# Nanobody design against a ribonuclease P protein component

A loop lysine of the target, ringed by polar and acidic side chains from the starting nanobody, is the most distinctive residue of this site. Near it lie helices rich in arginine and lysine, and a nonpolar patch of valines and aromatic rings. The target is a ribonuclease P protein component from the PVC group of bacteria, and the binder is a 118-residue nanobody (VHH). All structures and binding effects here are computed, and none has been measured.

Target sequence: MSTRLPGAKYRSVFDSGRVLKGRLMSAWVVRKPDAGRQAGVVVSKKSFHDAVDRNRAKRIMREAFRLSVDQVPGDSDWVLVGRSSLRGKKVADVAAELRWMCGRC

Starting nanobody: QVQLVETGGGLVQPGGSLKLSCAASGSTSSIYEMGWYRQAPGKQRELVATMTYTGLTDSEDSVKGRFTISRDNAKNTVYLQMNSLKPEDTAVYYCNAEGADYGDDEYWGQGTQVTVSS

Folding the sequences together gives this model.
């Protein structure tokens, strides 16, 4: 039910995931039988210097993933890395990019 | 929970070098970004250098070319190689770690003193 990637899975997704590069974010994606439509979200201090901005960017990516879950492969786990271009964007913008990514994984 | 332990601080002459280490223990698999801040007496804590799990780095302009951040992911350890040290680098240096997801997962070490003095 939860779309939140457990903390224990972040490193395996980063280490073995296929990278999809979008305009607003990059995604690491693994496809495996025990994965299940979950995403972690990260931003860097280089891209978002203010903690408030980092928290907003994470929140937007998290909500966009939740809204797009019908299009996410059922055997996939994700980590989404927000780029600075995400600043000022809305949930709908991120969801559109996620749909694009889901067509390519 | 994550615990951060800094080592490597000390007294050094101007022009000298030090290497700081910060080892993370506990629930470390969700840590995305680690780095170093410093605070001199009477000043605000400032960012020195950071590195993400994927190797993206950033550093304050005043230390570029002199300080190098590196990471050993197997040991959950970040290092700060400090060369050409100046008296103005004197500060308490703090290790910082930021978790990947839930926005309040930020951790700080207790700090290690670096003193650059003749």
């Amino acid at each position: 039910m939860s779309t939140r990637l457990p903390g224990a899975k972040y490193r395996s997704v980063f280490d073995s995931g296929r990278v999809l590069k979008g305009r607003l974010m990059s995604a690491w994606v693994v496809r495996k039988p025990d994965a299940g439509r979950q995403a972690g979200v990260v931003v860097s201090k280089k891209s978002f210097h203010d903690a408030v901005d980092r928290n907003r960017a994470k929140r937007i990516m998290r909500e966009a993933f939740r809204l797009s879950v019908d299009q996410v492969p059922g055997d996939s786990d994700w980590v989404l890395v927000g780029r600075s271009s995400l600043r000022g964007k809305k949930v709908a913008d991120v969801a559109a990019e996620l749909r694009w990514m889901c067509g390519r994984c | 929970q994550v615990q951060l332990v800094e080592t490597g601080g000390g007294l050094v002459q101007p022009g000298g070098s030090l290497k700081l280490s910060c080892a993370a223990s506990g629930s470390t698999s969700s840590i995305y970004e680690m780095g170093w801040y410093r605070q001199a007496p009477g000043k605000q804590r400032e960012l020195v250098a950071t590195m993400t799990y994927t190797g993206l780095t950033d550093s304050e302009d005043s230390v570029k070319g002199r300080f190098t951040i590196s990471r050993d992911n197997a040991k959950n350890t970040v290092y700060l190689q400090m060369n050409s040290l100046k008296p103005e680098d004197t500060a308490v240096y703090y290790c910082n770690a930021e978790g990947a997801d839930y926005g309040d997962d930020e951790y700080w070490g207790q700090g290690t003193q670096v003193t650059v003095s003749s």

Numbering runs sequentially along each chain and follows no antibody scheme. Mutations are always in the binder, and each variant is made from the working design, meaning the best one so far.

Variant 1. E33→Q removes the charge from a CDR1 glutamate that lies against the target's S44 and K45, the loop lysine, and hydrogen-bonds to the K45 backbone. Predicted affinity comes out far behind the starting design, which remains the working design. The variant has no reliable modelled placement on the target. Glutamine is nearly the same shape as glutamate, so the negative charge probably matters beside this basic loop.

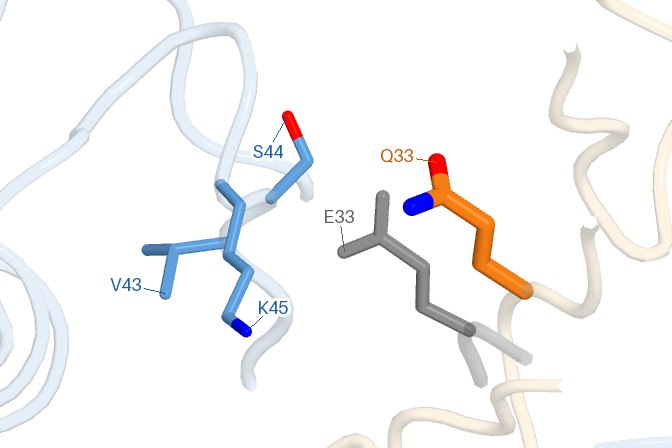
E33→Q beside the target's V43, S44 and K45, with the old side chain gray, the new one orange and target residues blue. Throughout, dashed lines are the polar contacts of just the one model drawn; the text counts only contacts that most of the models share.

Variant 2. Y32→F and T57→A each remove a hydroxyl. Y32 in CDR1 rests on the target's F14, V42 and V43, while T57 in CDR2 only grazes the target's K46. The pair makes predicted binding weaker and is dropped. F32 keeps F14 and V42 but loses V43, A57 stays marginal, and the binder's T50 now meets the target's K45. Poorer packing may contribute, but this variant cannot separate the two mutations.

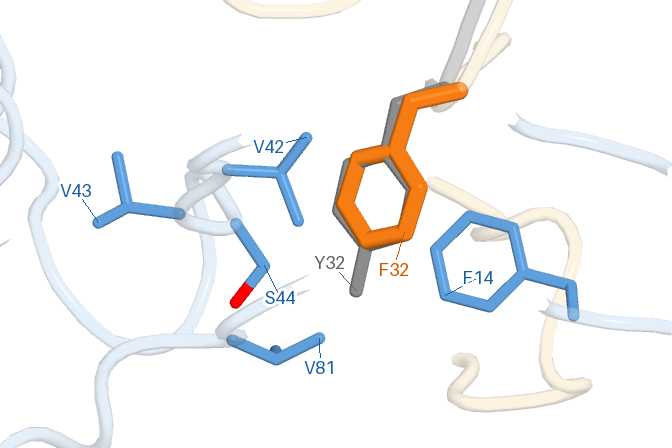
Y32→F with the target's F14, V42, V43, S44 and V81.

Variant 3. Y32→R replaces the ring on the nonpolar patch, and G99→N adds a side chain to a CDR3 glycine that brushes the target's K58. Against the working design, the variant likely loses on binding by a wide margin. No dependable complex emerges. Arginine seems ill suited to a nonpolar patch on a positively charged protein, though the asparagine could also be responsible.

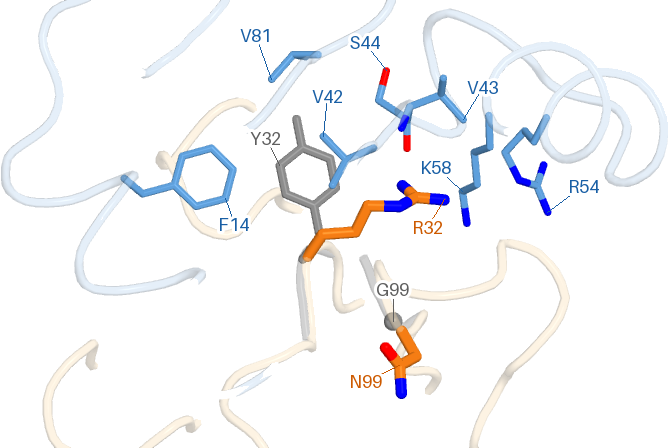
Y32→R and G99→N overlaid on the working design's pose, with the target's F14, V42, V43, R54 and K58 among the residues drawn.

Variant 4. G103→N puts a neutral amide at a CDR3 position that just reaches the target's N55. The variant's computed affinity is about the same as the working design's, and it is not adopted. N103 finds no lasting partner. The binder's E98 gains packing against the target's R54, while its D101 loses a backbone hydrogen bond to the target's K58. The position appears to have room for a side chain.

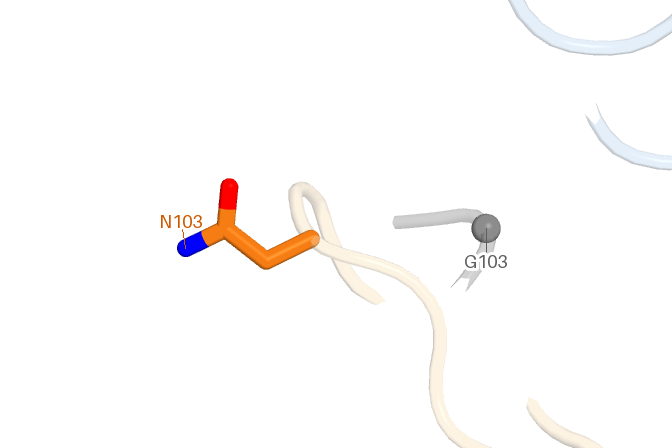
G103→N with the old binder overlaid on the new pose, where no target residue is near enough to be drawn.

Variant 5. E33→Y puts an aromatic ring in place of the glutamate that contacts the target's S44 and K45. This variant is predicted to engage the target far less strongly than the working design does, and its position on the target is unresolved. Tyrosine and glutamine differ greatly in size but both lack the charge, which strengthens the case for an acid here.

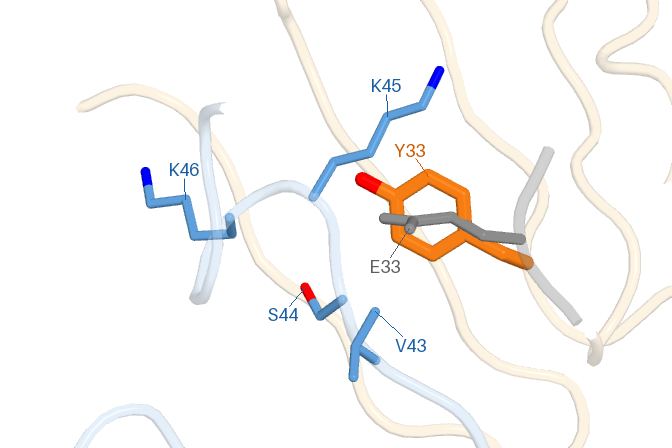
E33→Y with the target's V43, S44, K45 and K46.

Variant 6. S30→F and I31→Q alter neighbouring CDR1 residues. S30 sits against the target's G7, and I31 has only glancing contact with the target's R11. The result is predicted to be a much looser binder than the working design, with no credible binding geometry. A serine lying against a helix glycine may leave no space for a phenyl ring, although losing the isoleucine could also disturb CDR1.

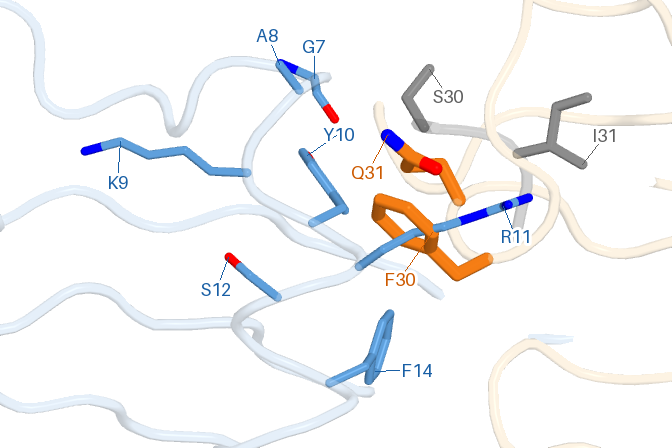
S30→F and I31→Q overlaid on the working design's pose, with the target's G7 to S12 and F14.

Variant 7. A100→R places a long, positive side chain where a CDR3 alanine touches the target's Y10. Its predicted affinity falls far behind the working design's. The variant has no trustworthy pose of its own, but in the earlier pose the arginine would lie near the target's V41, V42 and V43. That nonpolar surface probably has neither space nor a counter-charge for it.

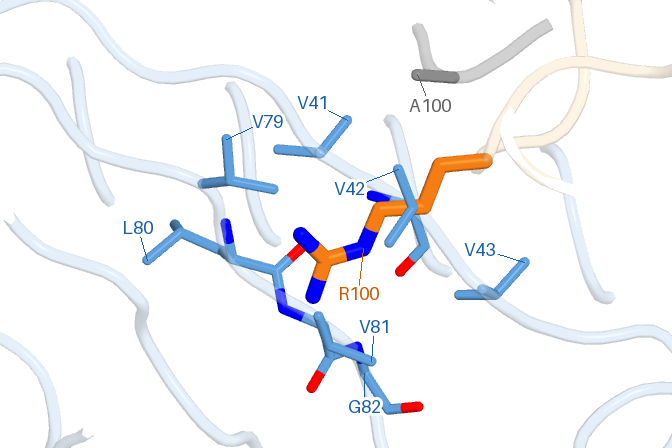
A100→R overlaid on the working design's pose, with the target's V41 to V43 and V79 to G82.

Variant 8. T54→R lengthens a CDR2 residue that rests on the target's F14 and W28. The mutation makes predicted binding weaker. The arginine keeps both contacts and adds a hydrogen bond to the F14 backbone, while the binder's E106 gains a salt bridge to the target's R54. These gains do not explain the loss. One possibility is the cost of bringing positive charge to an already basic protein.

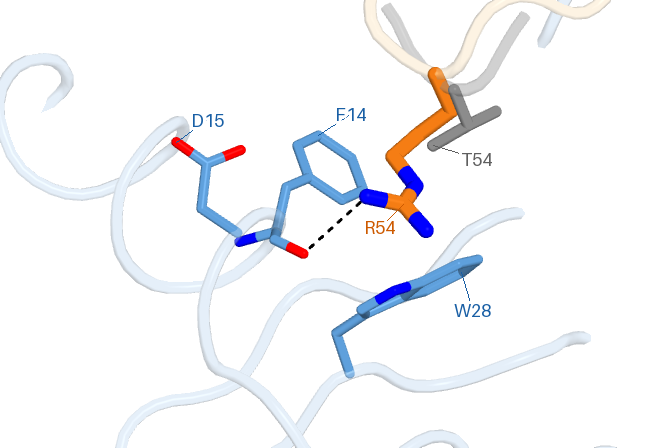
T54→R with the target's F14, D15 and W28.

Variant 9. Y32→F, now alone, removes only the hydroxyl from the ring on the target's F14, V42 and V43. Against the working design, it likely loses on binding. F32 retains those contacts and also reaches the target's S44, while the binder's D101 loses its backbone hydrogen bond to the target's K58. The hydroxyl therefore seems useful, though the contacts do not show why, and this mutation could account for the loss in variant 2.

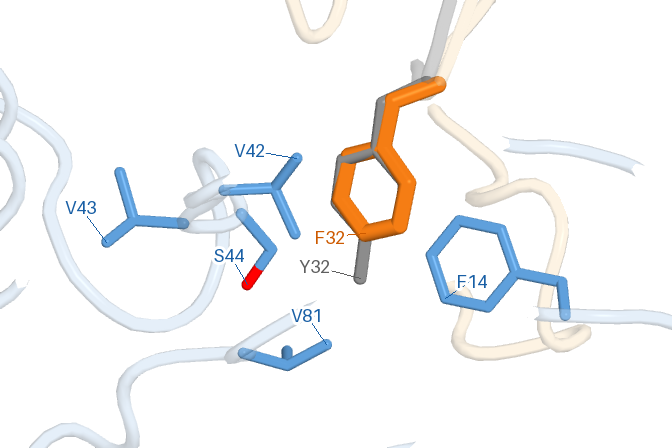
Y32→F on its own, with the target's F14, V42, V43, S44 and V81.

Variant 10. Y102→G and G103→N change CDR3 residues that only skim the target's R62 and N55, respectively. Computed affinity is about level with the working design, which stays in place. G102 remains at the edge of R62, and N103 brushes the target's R4. The binder's D101 loses its salt bridge to R62 and its backbone hydrogen bond to the target's K58. Neither these bonds nor the Y102 ring appears essential.

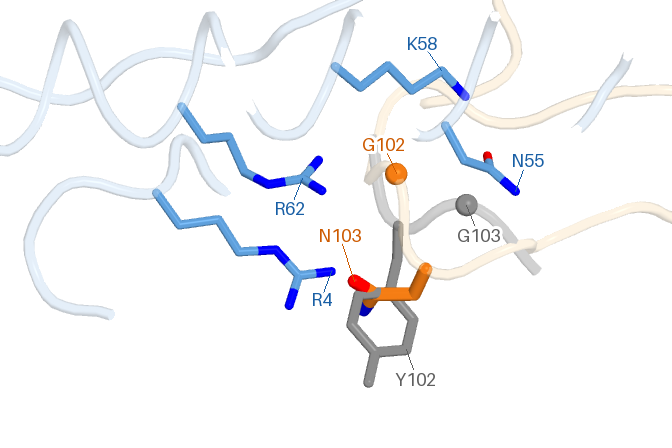
Y102→G and G103→N with the target's R4, N55, K58 and R62.

Variant 11. L56→F enlarges a CDR2 leucine lying on the target's K46, and E98→Y replaces a CDR3 glutamate that forms salt bridges with the target's K45, R54 and K58. The variant is predicted to engage the target far less strongly than the working design does. Modelling yields no convincing complex. Lost charge pairing and crowding near K46 are both plausible causes.

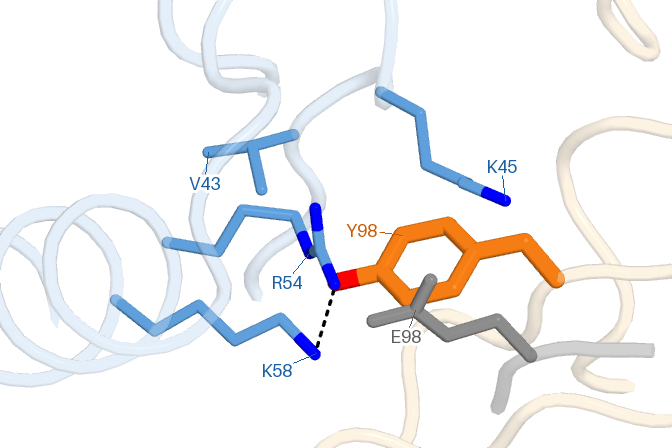
E98→Y, one of this variant's two mutations, with the target's V43, K45, R54 and K58.

Variant 12. E98→Y alone replaces the acid between the target's K45, R54 and K58. The result is a looser predicted binder than the working design. Y98 lies against the target's V43, K45 and R54 and hydrogen-bonds to R54 and K58. The binder's D104 picks up a salt bridge to R54, but its E33 and L56 lose their packing on K45 and K46, respectively. Neutral contacts seem an incomplete substitute for charge here. The loss is milder than in variant 11, suggesting that L56→F adds harm there.

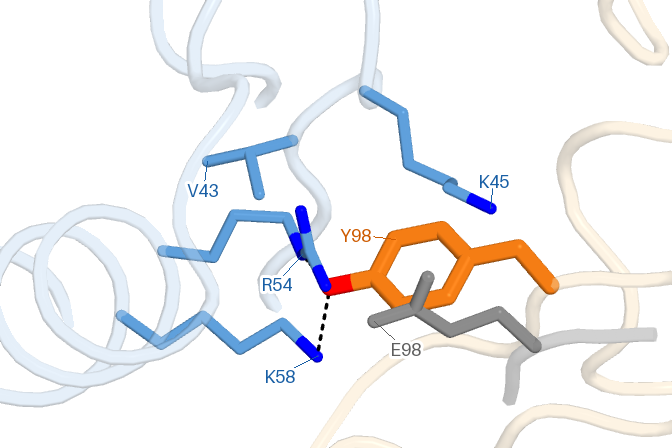
E98→Y on its own, with the target's V43, K45, R54 and K58.

Variant 13. S29→Q lengthens a CDR1 serine that hydrogen-bonds to the backbone of the target's G7, and E33→G removes the side chain beside the target's S44 and K45. Predicted affinity comes out far behind the working design, and no settled binding mode is found. This fits the other losses on replacing E33, so little can be concluded about S29→Q.

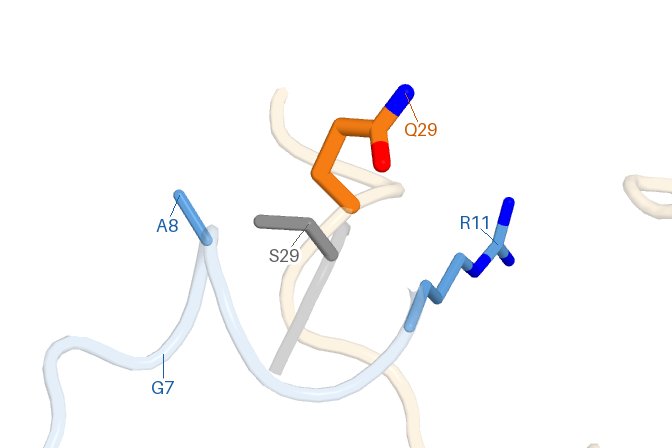
S29→Q, one of this variant's two mutations, with the target's G7, A8 and R11.

Variant 14. T28→V swaps a hydroxyl for a methyl in a CDR1 residue whose backbone hydrogen-bonds to the target's R11. The mutation makes predicted binding stronger, and the variant becomes the working design. V28 keeps the same bond and adds no contact, so the interface does not explain the gain. Valine may favor a useful loop conformation.

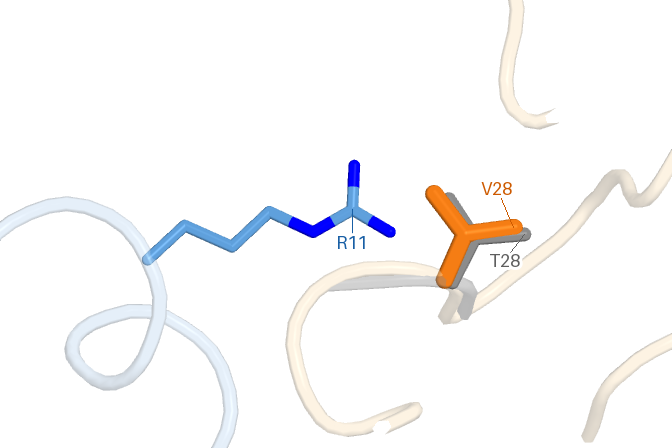
T28→V with the target's R11.

Variant 15. Y32→V shrinks the residue that, in the current working design, covers the target's F14, V42, V43 and S44. D101→Y replaces a CDR3 acid now only loosely touching the target's R4 and R62. The pair likely loses heavily on binding, and the binder cannot be placed with any assurance. Valine is probably too short to cover the patch, but losing an acid near arginines may also contribute.

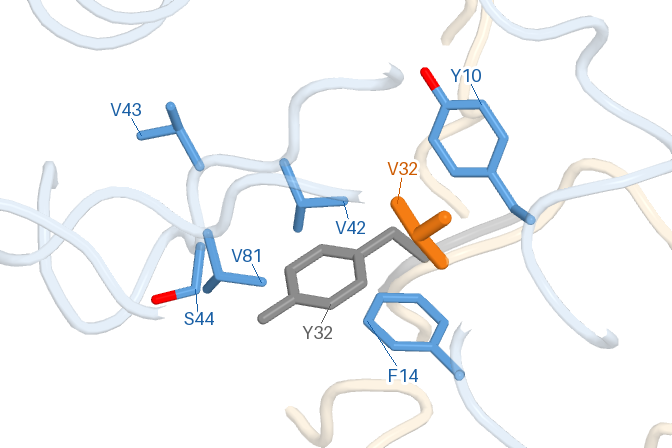
Y32→V, one of this variant's two mutations, with the target's Y10, F14, V42, V43, S44 and V81.

Variant 16. Y32→F and L56→F put phenylalanines where the binder meets the target's nonpolar patch and K46, respectively. Computed affinity is much lower than the working design's, and the complex has no well-defined arrangement. Y32→F alone, on the starting design, costs less. As in variant 11, adding L56→F seems to deepen a loss, although it is never tested alone.

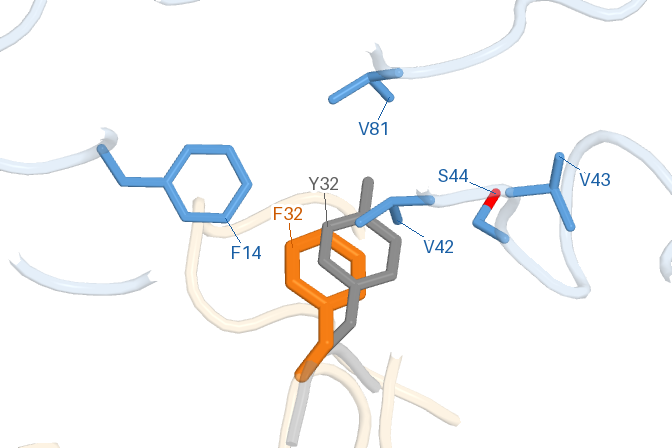
Y32→F, paired here with L56→F, beside the target's F14, V42, V43, S44 and V81.

Variant 17. D58→W replaces a CDR2 aspartate that touches the target's K46 without forming a salt bridge. D104→G removes a CDR3 acid with no stable target contact. The variant is predicted to engage the target far more strongly and becomes the working design. W58 lies against K46, G104 remains out of contact, and the binder's framework L47 now meets the target's K45. An indole can cover a lysine's hydrocarbon stem and interact with its charge, which may explain the gain, but the glycine could share the credit.

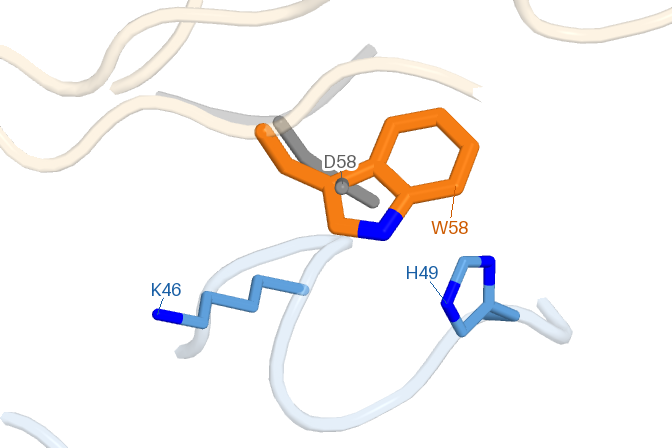
D58→W, one of this variant's two mutations, with the target's K46 and H49.

Variant 18. L56→W puts another indole near the target's K46, replacing the leucine that rests on it. The result is predicted to be a looser binder than the working design and is dropped. W56 still contacts K46, with no new partner. Together with the L56→F variants, this suggests that leucine fits here better than an aromatic ring.

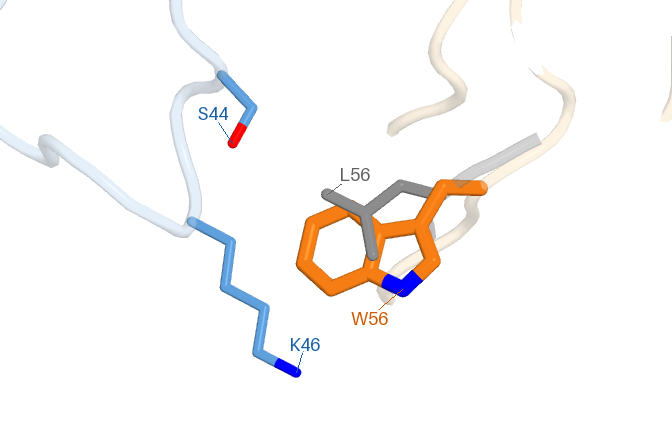
L56→W with the target's S44 and K46.

Variant 19. A100→G removes the methyl touching the target's Y10, and G103→D adds an acid at the fringe of the target's N55. Predicted affinity comes out ahead, and the variant becomes the working design. The G100 backbone hydrogen-bonds to the target's Y10 and R62. D103 lies against N55 and forms salt bridges with the target's R59 and R62. In CDR1, S29 gains contact with the target's A8, while S30 reaches Y10 and forms a backbone hydrogen bond with G7. The tie for N103 suggests that charge helps here, but neither mutation is isolated.

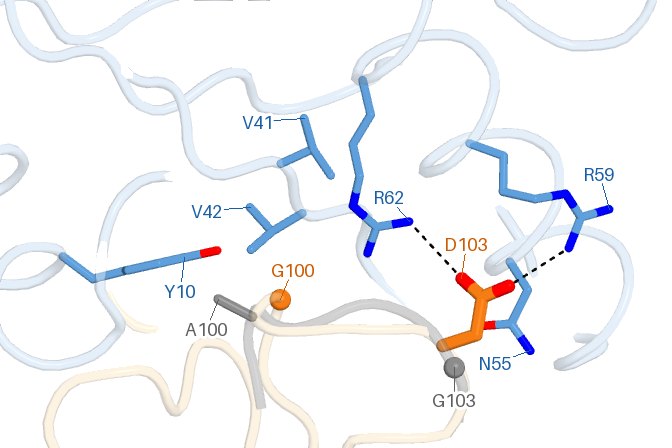
A100→G and G103→D with the target's Y10, V41, V42, N55, R59 and R62.

The best design overall is variant 19, which carries T28→V, D58→W, A100→G, G103→D and D104→G. It is predicted to bind far more strongly than the starting nanobody, with a well-defined modelled interface.

Final nanobody: QVQLVETGGGLVQPGGSLKLSCAASGSVSSIYEMGWYRQAPGKQRELVATMTYTGLTWSEDSVKGRFTISRDNAKNTVYLQMNSLKPEDTAVYYCNAEGGDYDGDEYWGQGTQVTVSS

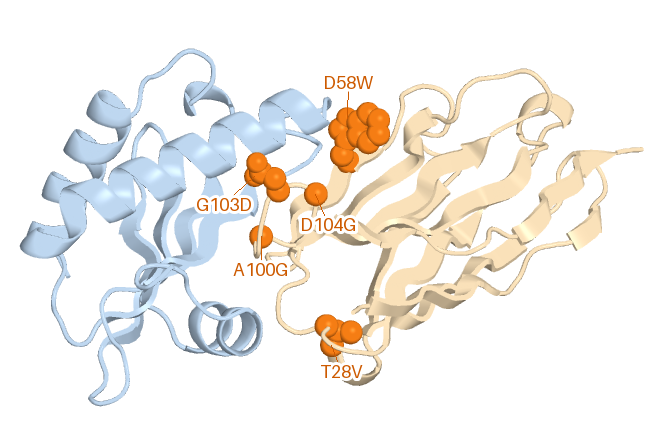
The whole final complex, with the target pale blue, the binder pale orange and side chains that differ from the start as orange spheres.

For this target, the predictions favor acids placed directly against its basic residues. The binder's E33 and E98 flank the target's K45, supported by Y37, N96 and E106, and every variant replacing either of the two fares worse. E98 also reaches the target's R54 and K58, and D103 extends the pairing to R59 and R62. Overall negative charge seems less important than placement, since the large gain comes with the loss of two unpaired aspartates.

On the target's F14, V42 and V43, the predictions favor tyrosine at binder position 32, even over phenylalanine. The binder's Y53, never varied, also covers F14 and hydrogen-bonds to the target's D15, with T54 alongside. At the target's K46, the favored arrangement is leucine at 56 and tryptophan at 58, the latter tested only with G104. Small residues appear to suit positions 30 and 100, near the target's G7 and Y10, and valine is preferred to threonine at 28. The predictions argue against aromatic rings at 56, replacing the acids at 33 and 98, and introducing arginine at 32, 54 or 100.